# Designing a minibinder for a CheW-like domain

A proline sits in one strand of our target, a CheW-like domain-containing protein from Micromonosporaceae, its rigid ring part of a surface rich in leucine and valine. The binder is an 81-residue helical miniprotein.

Target sequence: MDRELIFSVGELLCALPLGDVVETIRPLPVQAVADSADALLGVAVIRGQAVPVLDTARLLGVPAPPAERFITTRAAVAFATGPVLGVRDVASGAALPLTPALGAGAARVVTAVGVLDARPLLFVRSDGGVHVAAA

Starting binder: MLTPEEREERRVERLLPILVEELREVYREMKRRGVEDERLEAIFIALVFVFLPENGVFLYIGKVEELGRELFEEVKREEEQ

Backbone model:
């Protein structure tokens, strides 16, 4: 059993490994970055550090209401997401890891798929699958 | 010249056979492990959400759940023959 932070992105349920989560906070002001990737909202100052903020709905290619939470991870990024629903124990063998063929379009952000409460569950990479700090 | 909608349709048509073949492999493996149909259907829906949308340019997002269920039923029927 692995502990996962469960959150919503539009109609989707998503998971981040709890051990990779630093904090969940309400959205903060985001300074937009010119010519940034489509999924990059910009940079926010969190705990005195400039942190890239990713639009998780755009990463997943789904419509979503405005973000209700920023979830920061040990990969020094923040995910803009819907509500955080809680922490759940998820059996390690219950998820289907994505192979290269299955993950070609989504390899940037989703590492595995599974089921929670009879609903699809998407496991999200804690770094968001993007190289933002390389500038 | 193709519209954005026509480009998306062409992309889906190209990718769908690849997705279906991977879904057959997932079906066989999950059934071998004893996974129940309801859970496997949800996995198919998740795979459609992951595989077909790209950077917010998937015109049929509102129909992704329906497609996942349809693909599950099609694969199930084919594999149980």
């Amino acid at each position: 059993m692995d502990r996962e932070l469960i959150f919503s992105v539009g109609e989707l349920l998503c998971a981040l490994p709890l051990g990779d989560v630093v904090e969940t906070i309400r959205p903060l002001p985001v300074q937009a970055v010119a010519d940034s990737a489509d999924a990059l909202l910009g940079v926010a100052v969190i705990r005195g550090q400039a942190v890239p903020v990713l639009d998780t709905a755009r990463l997943l290619g789904v419509p979503a209401p405005p973000a209700e939470r920023f979830i920061t991870t040990r990969a020094a990024v923040a995910f803009a997401t819907g509500p955080v629903l809680g922490v759940r124990d998820v059996a390690s063998g219950a998820a289907l890891p994505l192979t290269p063929a299955l993950g070609a379009g989504a390899a940037r952000v989703v590492t595995a798929v599974g089921v929670l409460d009879a609903r699809p569950l998407l496991f999200v990479r804690s770094d968001g699958g993007v190289h933002v700090a390389a500038a | 010249m193709l519209t954005p909608e026509e480009r998306e349709e062409r992309r889906v048509e190209r990718l769908l056979p690849i997705l279906v073949e991977e879904l057959r492999e997932v079906y066989r493996e999950m059934k071998r492990r004893g996974v129940e149909d309801e859970r496997l259907e949800a996995i198919f829906i998740a795979l459609v959400f992951v595989f077909l949308p790209e950077n917010g340019v998937f015109l049929y997002i509102g129909k992704v759940e329906e497609l996942g269920r349809e693909l599950f039923e099609e694969v199930k029927r084919e594999e149980e023959q």

That proline, target P120, meets the binder's second helix, which supplies most of the starting contacts. All structures and binding effects here are computed, not measured. Each mutant adds substitutions to the baseline, the best binder so far, and is compared with it.

## 1. E54D and N55R

The predicted effect is negative. On helix 2, E54 and N55 only graze target R108 and R58, respectively. An arginine near R58 might be repelled, but the mutant cannot be placed reliably, so the cause is uncertain.

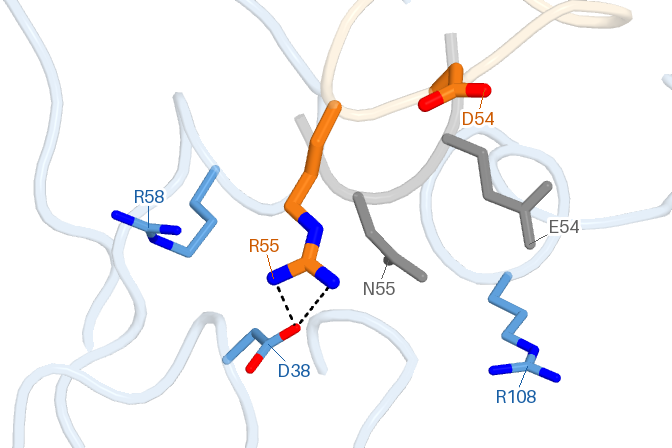
E54D and N55R near target R58 and R108, with old side chains gray, new ones orange and target residues blue. Only one of the repeated predictions is pictured each time, with dashes for its possible hydrogen bonds; the description keeps to bonds found in a majority of the models.

## 2. G56Q and I61L

This pair is predicted to weaken binding. The binder's loop residue G56 brushes target R58 and G61, while I61 on helix 3 skims target P63. The loop may need glycine's flexibility, though no dependable pose emerges to support that idea.

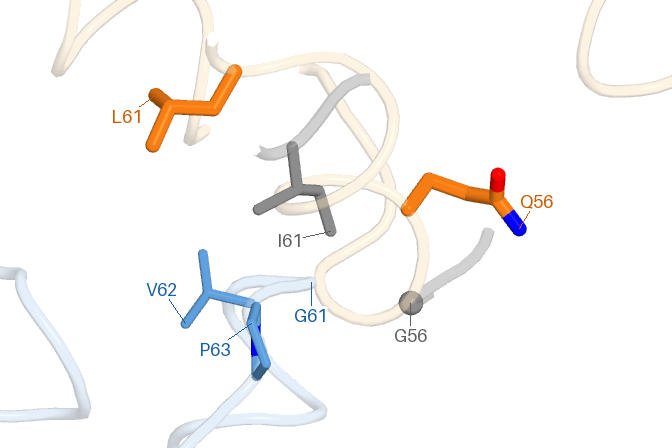
G56Q and I61L laid onto the baseline pose, beside target G61, V62 and P63.

## 3. R39E and P53F

These substitutions are predicted to strengthen binding greatly, and both enter the baseline. Binder position 39 stays against target V115 despite reversing its charge. Position 53 trades target G61 for L59 and L60, and binder F49 gains target L60 and L122. An aromatic ring plausibly covers these leucines better, and removing proline may relax helix 2, but neither substitution is tested alone.

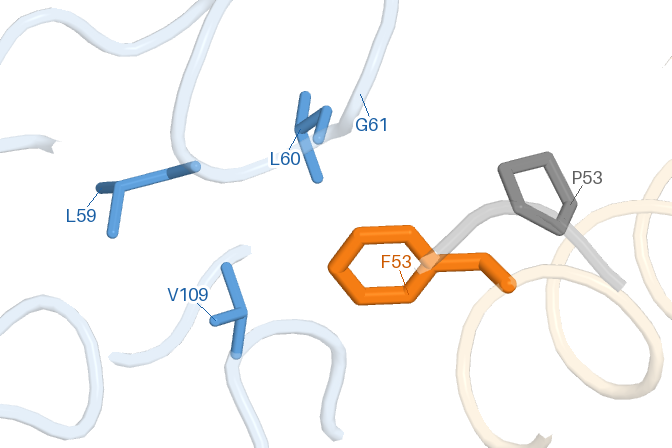
P53F with target L59, L60, G61 and V109.

## 4. I43L and I61M

The predicted effect is positive, and both are kept. On helix 2, L43 extends its contact from target G114 to V113 and V115 as well. Binder M61 meets target E11 and L12, as isoleucine does in the baseline. Leucine's shape may fit the strand better, although methionine could also contribute.

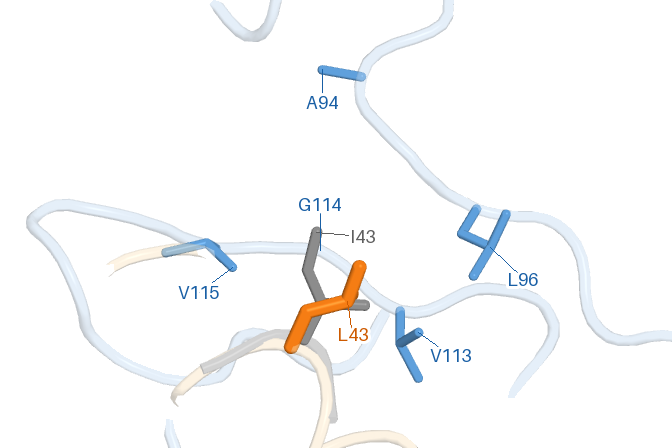
I43L beside target V113, G114 and V115.

## 5. I18R, F49M and F51H

Binding is predicted to weaken sharply. On helix 1, R18 reaches target L102, but on helix 2, H51 loses it. Binder M49 touches target L60 and G61, giving up L12, V62 and L122, and the pose shifts. Replacing two phenylalanines with a slimmer and a more polar side chain probably costs hydrophobic packing.

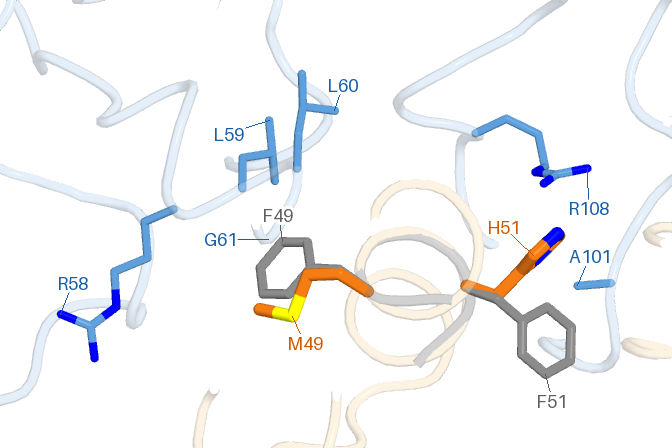
F49M and F51H near target L60, G61 and A101, with the old binder laid onto the new pose.

## 6. E22G, E38D and A46Q

The predicted effect is strongly negative. Binder position 22 loses its hydrogen bond to target T99, and position 38 lets go of target A118. The binder docks differently, with Q46 against target L12 instead of V113 and P120. Glutamine may be too large for the space alanine occupies.

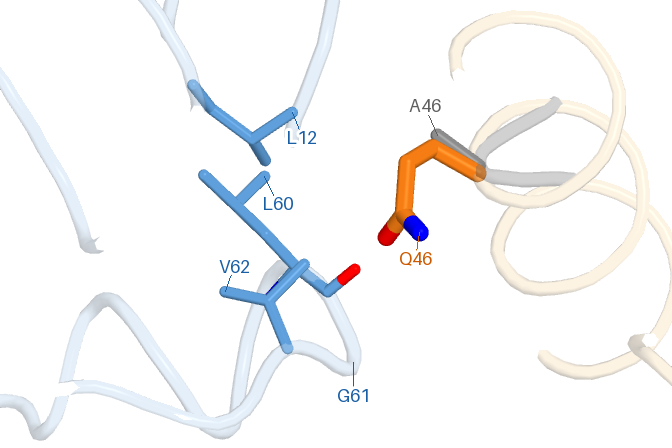
A46Q near target L12, L60 and V62, with the old binder laid onto the new pose.

## 7. E39L and I45W

Predicted binding is about the same, so the baseline stands. In a different pose, binder position 39 moves from target V115 to R119 and P120, while W45 loses isoleucine's contact with P120 and finds no lasting replacement. A bigger hydrophobic side chain does not guarantee more contact.

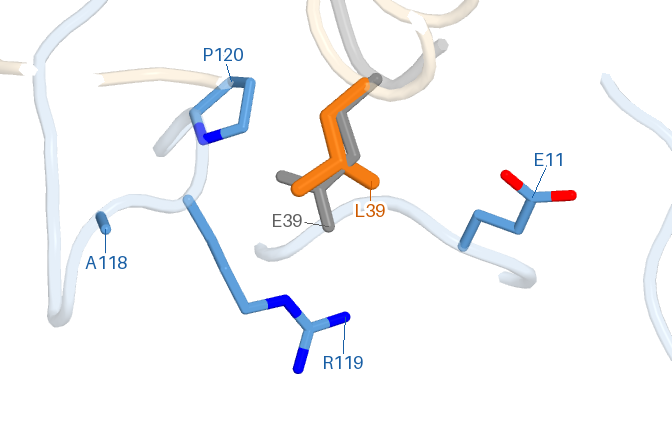
E39L near target R119 and P120, with the old binder laid onto the new pose.

## 8. E39V, L40I and F53A

This mutant is predicted to impair binding severely. Binder position 39 keeps target V115, and position 40 stays off the interface. Alanine at 53, however, loses target L59, L60 and V109, and binder V50 leaves target V110. The missing ring is the likeliest cause, consistent with mutant 3.

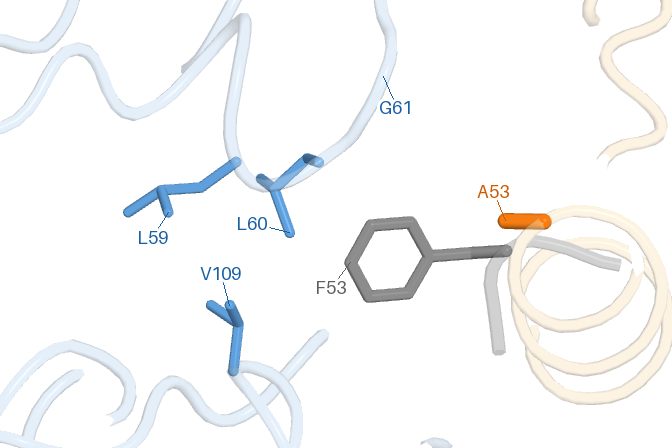
F53A with target L59, L60 and V109.

## 9. A42N and A46W

Here the predicted effect is large and negative. Both binder alanines lie against target P120, with A42 also meeting V115 and R119, and A46 meeting V113. The mutant has no trustworthy pose, but tryptophan could crowd these strands, and polar asparagine may suit them poorly.

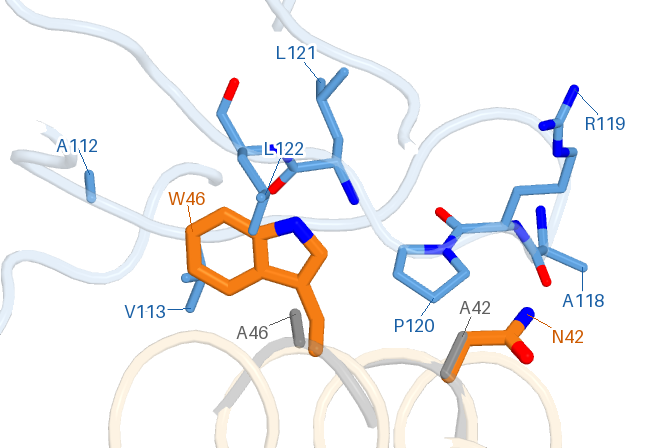
A42N and A46W laid onto the baseline pose, near target V113, R119 and P120.

## 10. A46G, N55R and F58Y

Together these are predicted to improve binding, and all are carried forward. Binder G46 only brushes target V113, P120 and L122, while A42 swaps target P120 for A118. Binder position 55, previously grazing target L102, now hydrogen-bonds to the backbone of A101. In the binder's loop, Y58 keeps target G61. The new bond may outweigh the lighter packing. N55R also appears in mutant 1, so its value may depend on its surroundings.

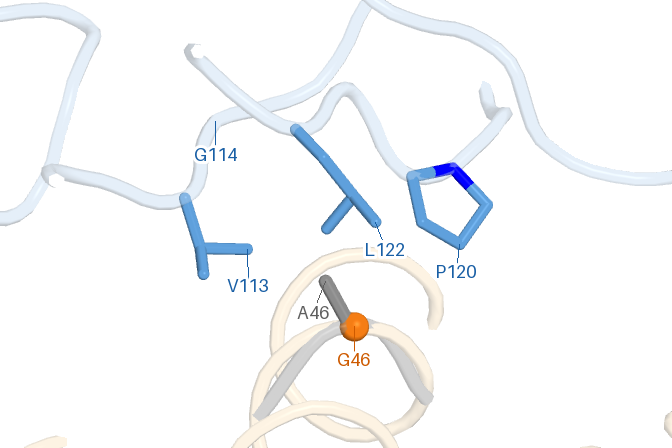
A46G beside target V113, P120 and L122.

## 11. E39L and L43Y

The predicted effect is neutral, and neither is kept. Binder Y43 retains target V113 and G114, adds A94, L96 and V115, and hydrogen-bonds to the A94 backbone. Meanwhile binder L39 loosens its contact with target V115, and A42 loses target A118. Gains and losses may cancel.

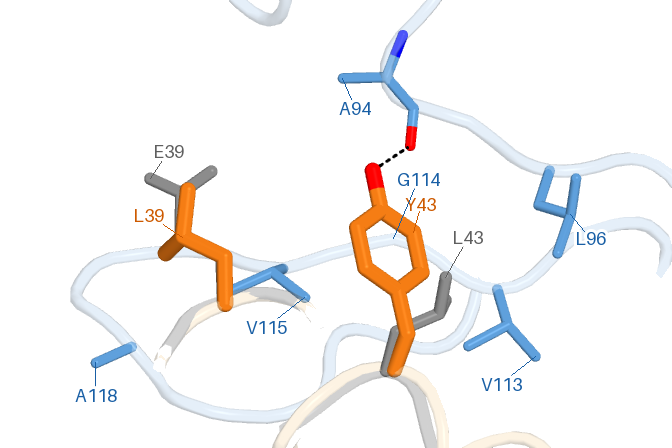
L43Y and E39L with target A94, L96, V115 and A118.

## 12. L47R and F53I

Predicted binding hardly changes, leaving the baseline in place. Binder R47 keeps target L96 and exchanges V113 for L98, while I53 holds target L60 but not L59. Binder M30 gains target A94, and E22 and F51 lose target L102. The contacts do not explain why these losses are tolerated.

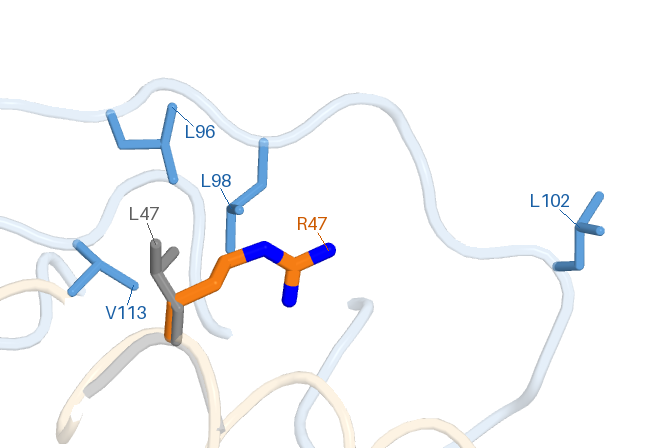
L47R among target L96, L98, L102 and V113.

## 13. E39Q and F49L

The pair is predicted to weaken binding substantially. Binder Q39 still rests on target V115, but L49 keeps only target L12, losing V62 and L122. Leucine seems too short to span this patch, suggesting that size and shape matter alongside hydrophobicity.

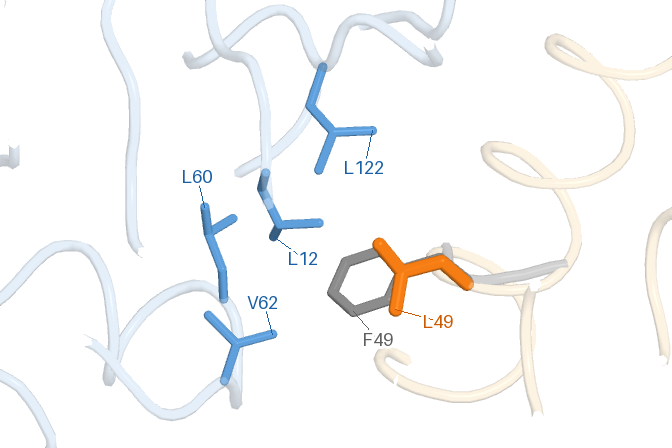
F49L with target L12, V62 and L122.

## 14. A42I and E54D

Binding is predicted to improve, and both join the baseline. Binder I42 adds target P120 to its contacts with V115, A118 and R119. Binder D54 keeps target G103, leaves R108 and hydrogen-bonds to the backbone of G105 and A106. Binder F53 also gains target A106, although V50 loses target V110.

Aspartate's shorter reach may position its carboxylate well for backbone NH groups, while isoleucine may fill space beside the proline. Both substitutions from mutant 1 are now adopted, in a different background.

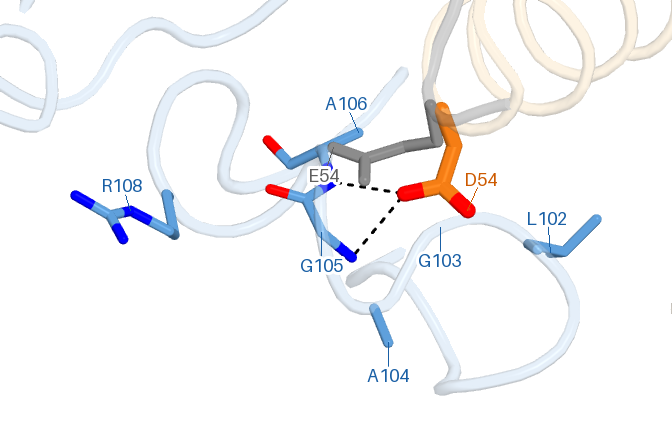
E54D near target G103, G105, A106 and R108.

## 15. R14E, Y27F and E73R

The predicted effect is negligible, and the baseline stays. These positions on helices 1 and 3 have no persistent target contact before or after. Binder R55 gains a hydrogen bond to the backbone of target L102, without evident benefit.

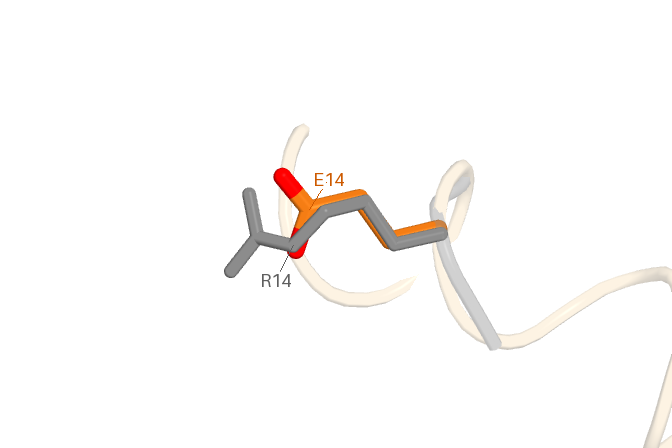
R14E, with no target residue close enough to draw.

## 16. L16K and E22A

This mutant leaves predicted binding essentially unchanged and is not retained. Binder position 16 remains off the interface, and A22 keeps target L102 while losing A101. New contacts from binder L47 and R55 to target L102 may compensate.

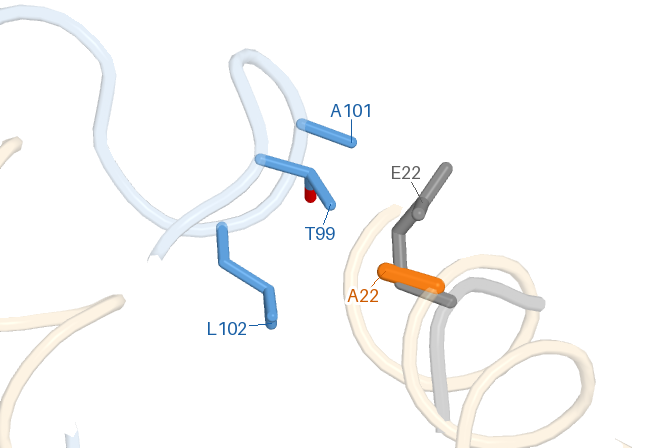
E22A beside target T99, A101 and L102.

## The final design

Mutant 14 is the best overall, with a confidently modelled interface and predicted binding far better than the start. It carries R39E, A42I, I43L, A46G, P53F, E54D, N55R, F58Y and I61M.

Final sequence: MLTPEEREERRVERLLPILVEELREVYREMKRRGVEDEELEILFIGLVFVFLFDRGVYLYMGKVEELGRELFEEVKREEEQ

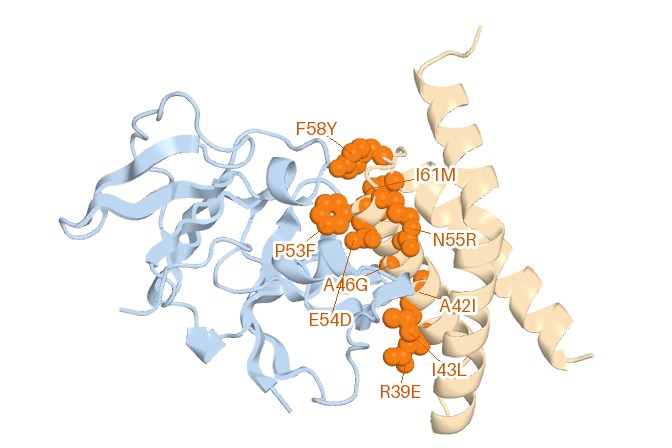
The final complex, with the target pale blue, the binder pale orange and side chains that differ from the start as orange spheres.

## What this target wants

The predictions favor a helix with a long hydrophobic face. At binder position 49, they prefer phenylalanine spanning target L12, V62 and L122. Position 53 calls for a substantial nonpolar side chain near target L59 and L60: phenylalanine is retained, and isoleucine is tolerated in one combination. Binder I42 and L43 cover the target strands around V115 and P120, while L47, V50 and F51 meet target L96, L98 and L102.

Toward the helix's end, the predictions favor polar residues that can hydrogen-bond to the target backbone, such as D54 and R55, at least with that packing in place. They favor keeping binder position 46 as small as alanine or glycine, and avoiding methionine or leucine at 49 and alanine at 53. Because every mutant combines substitutions, these preferences for individual positions remain inferences.